# Redesigning a minibinder against a bacterial EVE domain-containing protein

Target, a bacterial EVE domain-containing protein: MKHWIAVISRAHARIAADSGFLQVCHGKAAPLRKTRAGDEVFIYCPRSEIGSGEILKTVEYQCVFNDDDIYQVEQFPGFKPFRKNVTFNRNFQSVALKDVIGLEFNTDPHWGMLARRGFFEISTHDAELLRIAMRRLE

Starting binder, 91 residues: QYELSPQARRRLRGFDRREQRFYRRLMARAERLGVAERVERRLQEYFALSDENPADAASRERSAQQGVARPDFADVTDERIDEVLRFLLFQ

The two are predicted to dock like this:
């Protein structure tokens, strides 16, 4: 099982959560080919929306790929993104990235470049820290 | 009415009549909201990304040959138009 970060605005992340799919890197297939059923994704939202949006820097959602099926839709004429279906964990809460202590991926000198790519793998260590931080308390 | 750039006009003329109707509705809505220039810029970004990635272009061709589901863009609701606007504006 691998663990991933998807960098998406909160507005797009809400659409994904409501619909049960994930598209990344402007709808490219190649990032999705690296994933397998059961792989875990944490959705990092640097902003609430692009442009006029509020700066957030939060991890808003966690989801898991349901299967290995990569499918394509025509979202609007001329744009045919690739998608995979995911299941969102509804018991996790959002957390500010800065509040998750001990993360490795955001101290890497390449962090800014990875964030701009929009989809990248993280360690089991970082995934466990995010999962603990996001777990809703009773 | 909002006037598209020459590059955008050339690209949209390549679509069929149903798709052109979709874009006329989209741009008319964007103009009423005062965001037509931003919407055009976003559309061009998506079209350019699609054109400049050969691996993704090849994948799209294979999917089209395999019968990728395609909406009837002549029948889209106003709600669908607004959904596409939000997608283009709020990335």
């Amino acid at each position: 099982m691998k663990h991933w970060i998807a960098v998406i605005s909160r507005a797009h992340a809400r659409i994904a959560a409501d619909s049960g799919f994930l598209q990344v890197c402007h709808g490219k297939a190649a990032p999705l080919r690296k994933t397998r059923a059961g792989d875990e994704v944490f959705i990092y939202c640097p902003r609430s929306e692009i442009g006029s949006g509020e700066i957030l820097k939060t991890v808003e959602y966690q989801c898991v790929f349901n299967d290995d099926d990569i499918y394509q839709v025509e979202q609007f004429p001329g744009f045919k993104p690739f998608r995979k279906n995911v299941t969102f964990n509804r018991n996790f809460q959002s957390v500010a990235l800065k509040d998750v202590i001990g993360l490795e991926f955001n101290t890497d000198p390449h962090w800014g470049m990875l964030a701009r790519r929009g989809f990248f793998e993280i360690s089991t260590h970082d995934a466990e820290l995010l999962r603990i931080a996001m777990r809703r308390l009773e | 009415q909002y006037e598209l750039s020459p590059q955008a006009r050339r690209r949209l003329r390549g679509f069929d009549r149903r798709e052109q109707r979709f874009y006329r509705r989209l741009m008319a809505r964007a103009e009423r909201l005062g965001v037509a220039e931003r919407v055009e810029r976003r559309l061009q970004e998506y079209f350019a990304l699609s054109d400049e990635n050969p691996a993704d272009a090849a994948s799209r061709e294979r999917s089209a040959q395999q019968g990728v589901a395609r909406p009837d863009f002549a029948d889209v609701t106003d709600e669908r138009i607004d959904e596409v606007l939000r997608f283009l504006l709020f990335q």

The site centred on a target loop containing Phe76, Pro77, Gly78 and Phe79. The helical binder surrounded it with Phe22, Tyr23, Leu43, Tyr46, Phe47, Phe73, Val84, Phe87 and Leu88, among others.

All structures and binding outcomes here were computed, and none was measured. Each design made changes to the template, meaning the best binder up to that point.

## Arg38→Phe and Tyr46→Phe

Binder Arg38, which grazed target Ile50 and Gly51, and binder Tyr46, which lay against target Phe76 and Phe79, both became phenylalanine. Predicted binding strength seemed far lower than for the starting binder, which remained the template. The variant could not be placed reliably on the target, so contacts could not explain the loss.

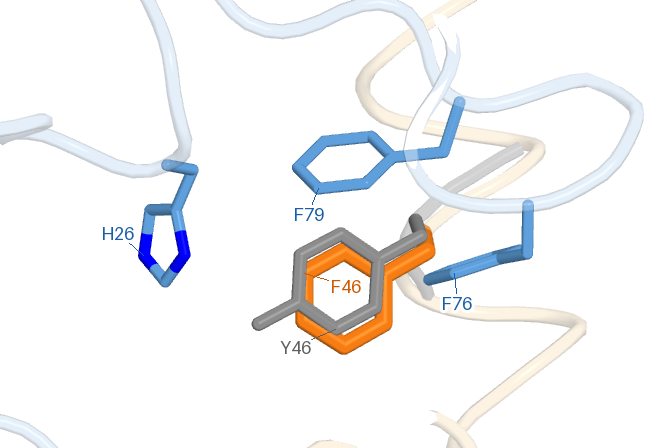
Tyr46→Phe laid onto the earlier pose, with the old side chain gray, the new one orange, and target His26, Phe76 and Phe79 blue. Each close-up shows one of several predicted models, with close polar atoms joined by dashes; the text follows the consensus of the predictions, so the two can differ.

## Tyr23→Val and Tyr46→Leu

Valine replaced binder Tyr23, which touched target Pro77 and hydrogen-bonded to its backbone, while leucine replaced Tyr46 beside the target's phenylalanines. Against the target, the pair made for a worse predicted binder and was dropped. Leu46 still reached target Phe76 and Phe79, but Val23 had no lasting contact. Losing either ring may have mattered.

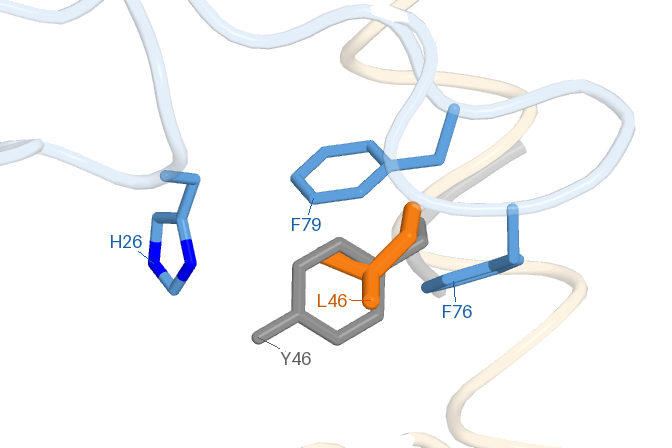
Tyr46→Leu beside target His26, Phe76 and Phe79.

## Phe47→Trp and Ser59→Thr

Binder Phe47, resting on target Gly78, became tryptophan, and binder Ser59, against target Phe82, became threonine. It seemed that these changes left predicted affinity higher, and this design became the template.

Trp47 kept its contact and added a hydrogen bond to the backbone of target Pro77, while Thr59 touched target Tyr71 as well as Phe82. Tryptophan offers a ring NH that phenylalanine lacks, and threonine adds a methyl group for packing. Either could have helped, as could new contacts from binder Ala55, Arg62 and Val68.

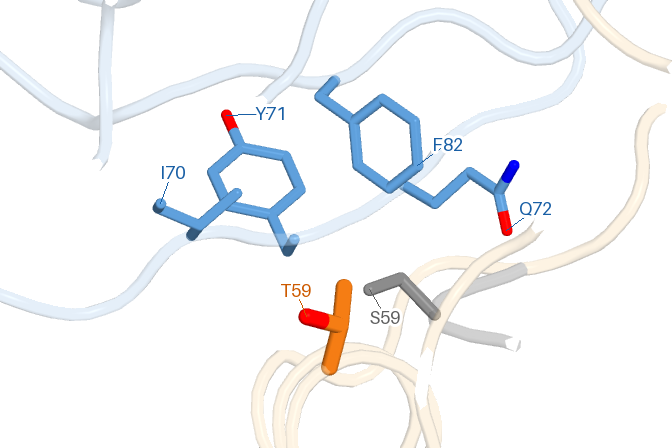
Ser59→Thr near target Ile70, Tyr71, Gln72 and Phe82, with the old binder laid onto the new pose.

## Phe90→Asn

Near the binder's end, Phe90 touched target Ile50, and their backbones were hydrogen-bonded. Computed binding strength for the asparagine variant seemed level with the template, which was retained. Asn90 met target Ala11, His12, Glu49 and Ile50 and hydrogen-bonded to the histidine. Contacts elsewhere came and went, perhaps cancelling out.

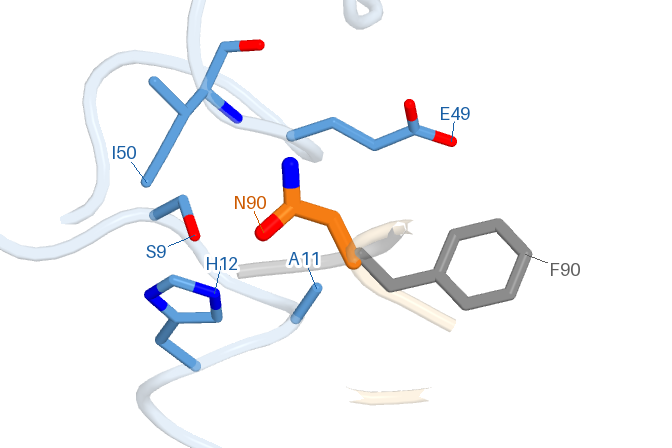
Phe90→Asn near target Ala11, His12, Glu49 and Ile50, with the old binder laid onto the new pose.

## Tyr23→Pro and Ser50→Thr

Binder Tyr23 and Ser50, hydrogen-bonded to the target backbone at Pro77 and Lys80 respectively, became proline and threonine. Together they made for a worse modelled binder and were discarded. Thr50 added a bond to the backbone of target Gly78, while Pro23 touched target Pro77 without bonding to it. Proline may also have strained the binder's second helix, though its effect was not isolated.

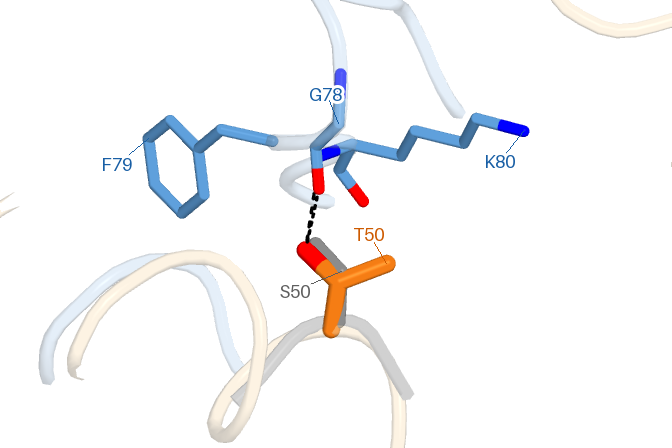
Ser50→Thr beside target Gly78, Phe79 and Lys80.

## Ala69→Arg

Arginine replaced Ala69, a binder loop residue with no consistent target contact. The change appeared to leave predicted affinity higher, and it joined Trp47 and Thr59 in the template.

Binder Arg69 formed a salt bridge with target Asp69, lay along target Tyr71 and Val73, and paired its backbone with those of target Gln72 and Glu74. Arginine probably suited this spot because its long stem could cover the strand while its positive tip reached the acid. That may have settled the binder's loop against the strand's edge.

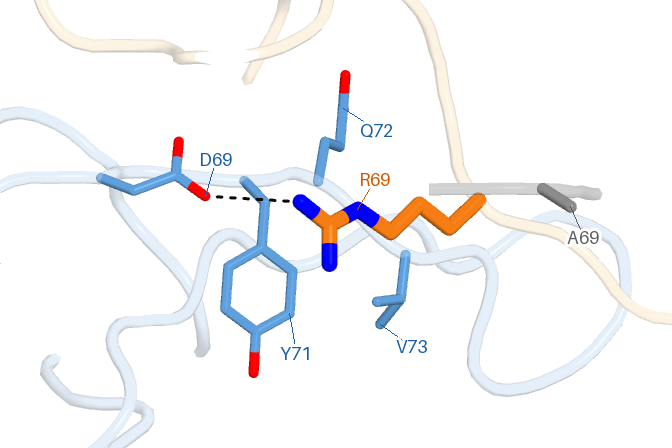
Ala69→Arg with target Asp69, Tyr71, Gln72 and Val73, the old binder laid onto the new pose.

## Tyr46→His and Val68→Leu

Binder Tyr46, against target Phe76 and Phe79, became histidine. Binder Val68, nestled among target Gln72, Val73, Glu74 and Lys80, became leucine. Predicted binding strength seemed lower than for the template, so neither was kept. His46 retained both partners, but Leu68 only brushed target Gln72. A more polar ring, a poorly fitting leucine or both could have been responsible.

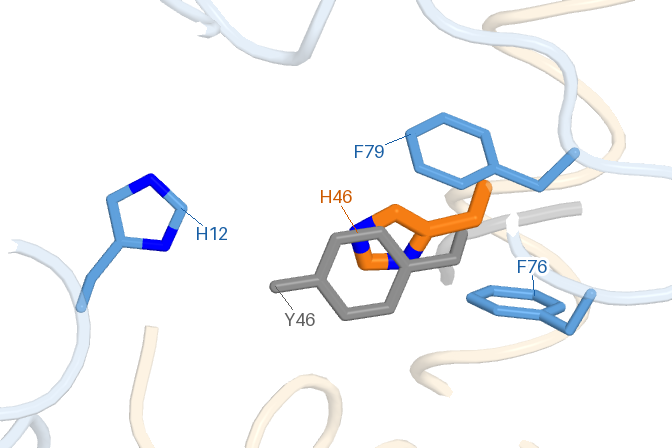
Tyr46→His near target His12, Phe76 and Phe79.

## Ala55→Arg

Binder Ala55 sat in a loop against target Phe82. Arginine there made for a worse predicted binder, and alanine stayed. Arg55 found no stable partner, and binder Asn53, Ala58 and Thr59 lost contacts too. The larger side chain may have unsettled a closely fitting stretch.

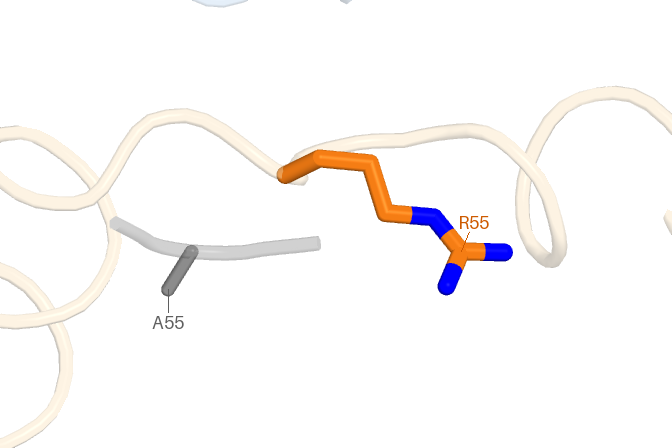
Ala55→Arg, with the old binder laid onto the new pose and no target residue near enough to draw.

## Tyr46→His and Arg62→Glu

Histidine again replaced binder Tyr46 beside the target's phenylalanines, now with glutamate at binder position 62. Arg62 had touched target Arg33 and Ile70 and hydrogen-bonded to the target backbone at Arg33, Thr35 and Ile70. The pair seemed to leave computed affinity lower and was set aside.

His46 kept its contacts, whereas Glu62 held none steadily. An acid might look attractive near target Arg36 and Lys84, but no salt bridge appeared. The histidine could also have contributed to the decline.

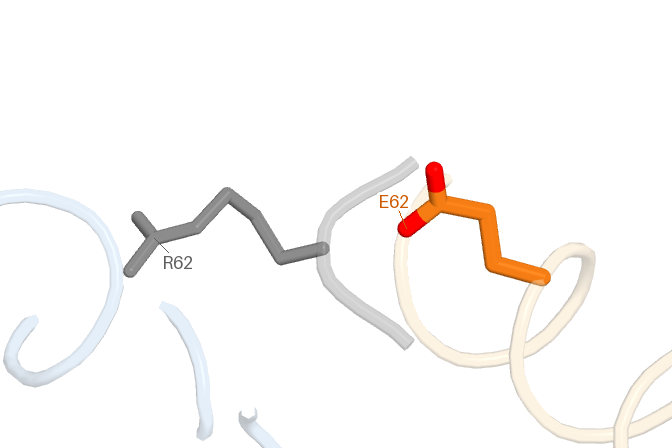
Arg62→Glu, with the old binder laid onto the new pose and no target residue within drawing range.

## Val84→Arg

Val84, on the binder's fifth helix, pressed against target Phe76. Predicted binding strength for the arginine variant seemed far lower than for the template, which stood. Arg84 still touched that ring and hydrogen-bonded to the backbone of target Gln75, but distant contacts with target Arg33 were lost. Placing a bulky, charged group among hydrophobic residues probably cost more than the bond repaid.

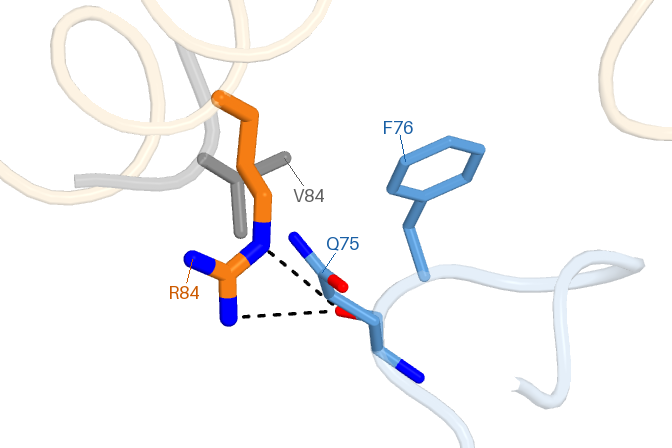
Val84→Arg beside target Gln75 and Phe76.

## Phe90→Asn on the Arg69 template

In this template, binder Phe90 leaned on target Glu49. Asparagine made for an essentially unchanged binder in the prediction and was not adopted. Asn90 touched target Ala11 and Glu49. Similar results on both templates suggested that this position did not need a ring.

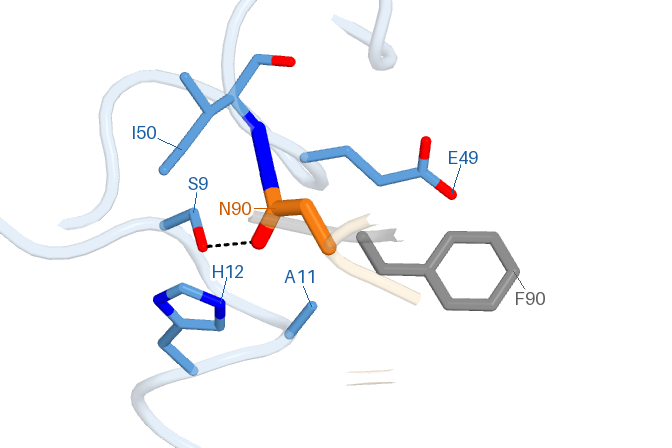
Phe90→Asn near target Ser9, Ala11, His12, Glu49 and Ile50.

## Phe87→Asn

Asparagine replaced binder Phe87, which contacted target His12, Ile15, Gln75, Phe76 and Phe79 and hydrogen-bonded through its backbone to the histidine. This seemed to leave predicted affinity far lower, and phenylalanine was retained. Asn87 merely skimmed target Ile15 and Gln75. A small polar amide presumably could not fill the largely hydrophobic space left by the ring.

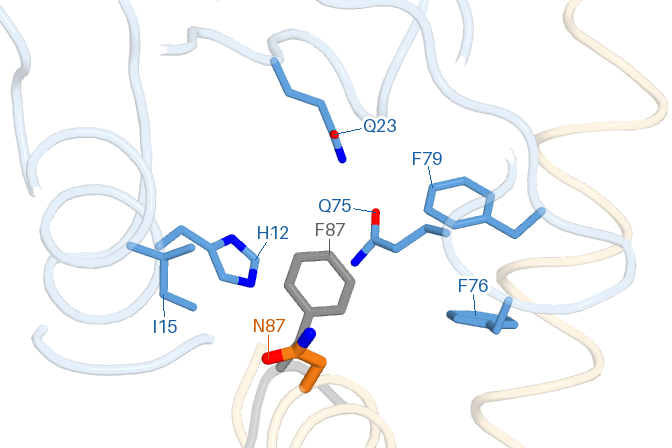
Phe87→Asn among target His12, Ile15, Gln75, Phe76 and Phe79.

## Arg62→Gln

Binder Arg62, bonded to the target backbone but close to positively charged target Arg36 and Lys84, became glutamine. Modelled binding strength seemed level with the template, so arginine stayed. Gln62 still touched target Arg33 and Ile70 and kept the backbone pairing with the latter, but lost the bonds to target Arg33 and Thr35. Relief of charge repulsion may have offset that loss, with glutamine preserving packing that glutamate had not.

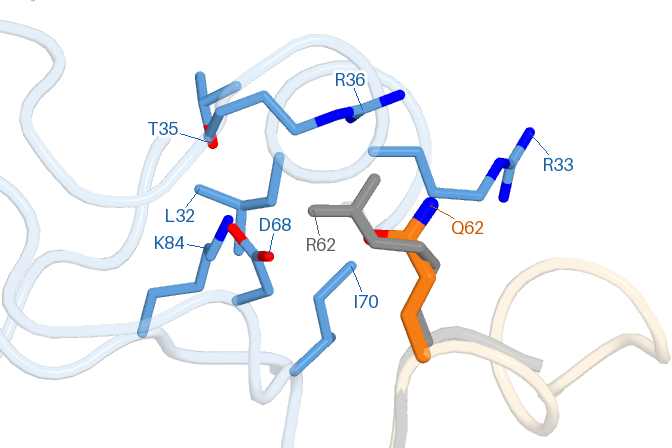
Arg62→Gln near target Arg33, Thr35, Arg36, Ile70 and Lys84.

## Phe15→Tyr and Glu83→Tyr

Tyrosines replaced binder Phe15, which rested on target Pro77 and Gly78, and binder Glu83, which scarcely reached target Ile15 and Ser19. Against the target, they made for a much worse predicted binder and were dropped. Tyr15 kept its contacts, and Tyr83 settled against target Ile15 and Gln75. Binder Ser50 and Asn53 lost interactions, but the contacts did not clearly explain so large a fall.

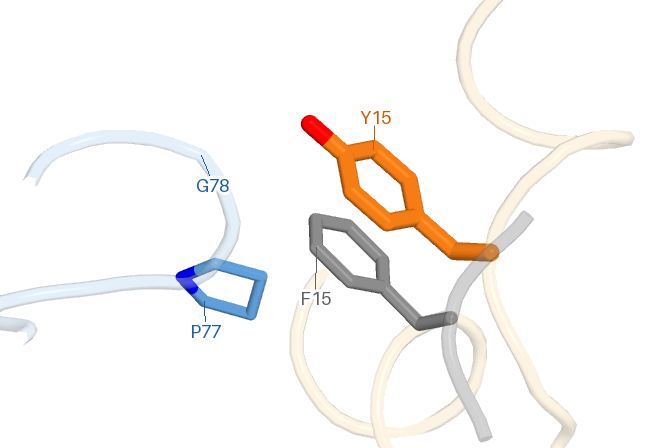
Phe15→Tyr beside target Pro77 and Gly78.

## Thr59→Asp and Ser63→Ala

Binder Thr59, which touched target Ala29, Ile70 and Phe82 and hydrogen-bonded to target Arg33, became aspartate. Binder Ser63, bonded to the backbone of target Ile70, became alanine. The changes appeared to leave expected affinity lower, and the template stood.

Asp59 formed a salt bridge with target Arg33 but lost target Ile70 and Phe82, while Ala63 traded its bond for contact with target Gln72. The new charge pair apparently did not make up for the combined losses.

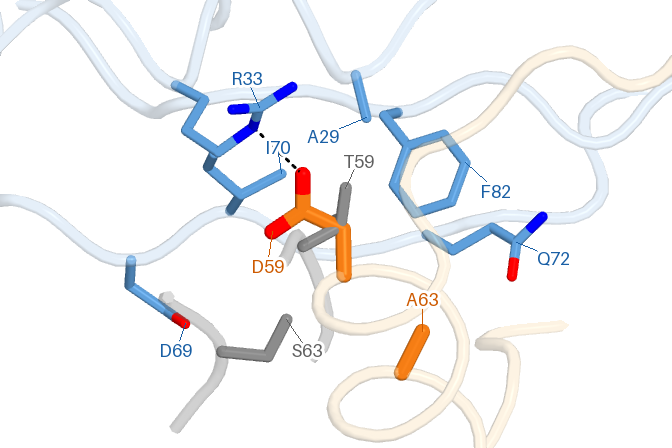
Thr59→Asp and Ser63→Ala near target Ala29, Arg33, Ile70, Gln72 and Phe82.

## Glu19→Gln

Binder Glu19 touched target Pro77 and lay near another acid, target Glu74. Predicted binding strength for the glutamine variant seemed level with the template, which was kept. Gln19 preserved the packing and hydrogen-bonded to target Glu74. Replacing a repulsion with a bond may have gained little if water already screened the charges.

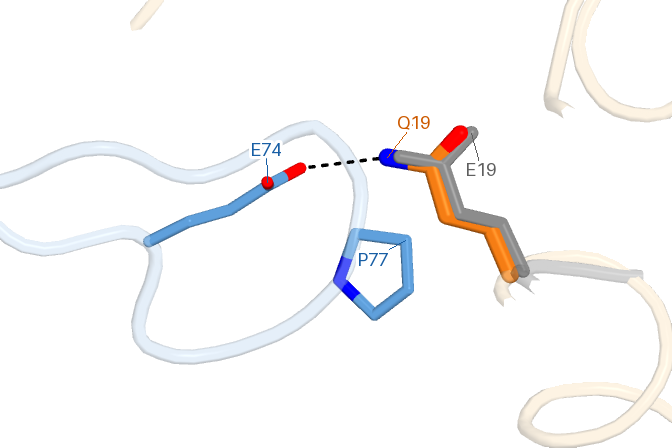
Glu19→Gln beside target Glu74 and Pro77.

## Phe87→Thr

Threonine replaced binder Phe87, whose ring bridged target His12 and Ile15 and the target's Phe76 loop. It made for a worse computed binder and was not carried forward. Thr87 made only glancing contact with target Gln75 and Phe76. The decline was milder than with asparagine, but both results pointed to a need for hydrophobic bulk here.

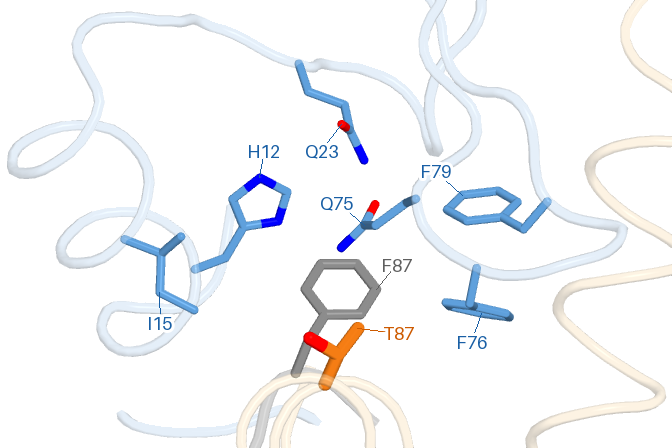
Phe87→Thr among target His12, Ile15, Gln75, Phe76 and Phe79.

## Ser63→Ala and Val68→Leu

Binder Ser63, bonded to the backbone of target Ile70, became alanine, and binder Val68, against target Gln72, Val73, Glu74 and Lys80, became leucine. It seemed that the pair left predicted affinity lower, and neither was kept. Leu68 held valine's contacts this time, but Ala63 lost the hydrogen bond, and binder Ala58 and Thr59 parted from target Arg33. Serine may have helped position that stretch, though neither change was tested alone.

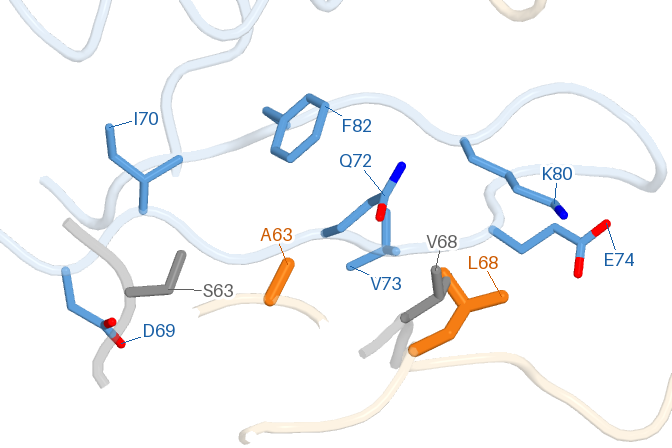
Val68→Leu and Ser63→Ala near target Ile70, Gln72, Val73, Glu74, Lys80 and Phe82.

## The final design

The best design carried Phe47→Trp, Ser59→Thr and Ala69→Arg. It was predicted to bind far better than the starting binder, with a confidently modelled interface.

Final sequence: QYELSPQARRRLRGFDRREQRFYRRLMARAERLGVAERVERRLQEYWALSDENPADAATRERSAQQGVRRPDFADVTDERIDEVLRFLLFQ

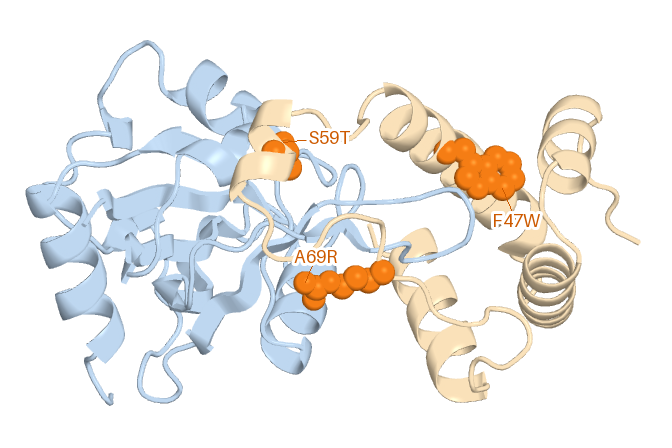
The final complex, with the target pale blue, the binder pale orange and the side chains that differ from the start as orange spheres.

## What this target wants from a binder

The predictions favored hydrophobic cover for target Phe76, Pro77 and Phe79. The clearest evidence supported a large ring at binder position 87 and a compact nonpolar residue at 84. Binder Tyr23 and Tyr46 also looked worth keeping, although they were only changed alongside other residues.

Around that core, the predictions favored arginine at binder position 69, reaching target Asp69 while pairing with the target's backbone. They also favored binder Trp47 and Thr59 together, a small residue at 55 and, less certainly, Ser63 and Val68. Glutamine at binder position 19 or 62 and asparagine at 90 made little difference.

The predictions argued against putting charge or small polar residues into the hydrophobic core, crowding binder position 55, or giving up established packing for a new salt bridge or hydrogen bond.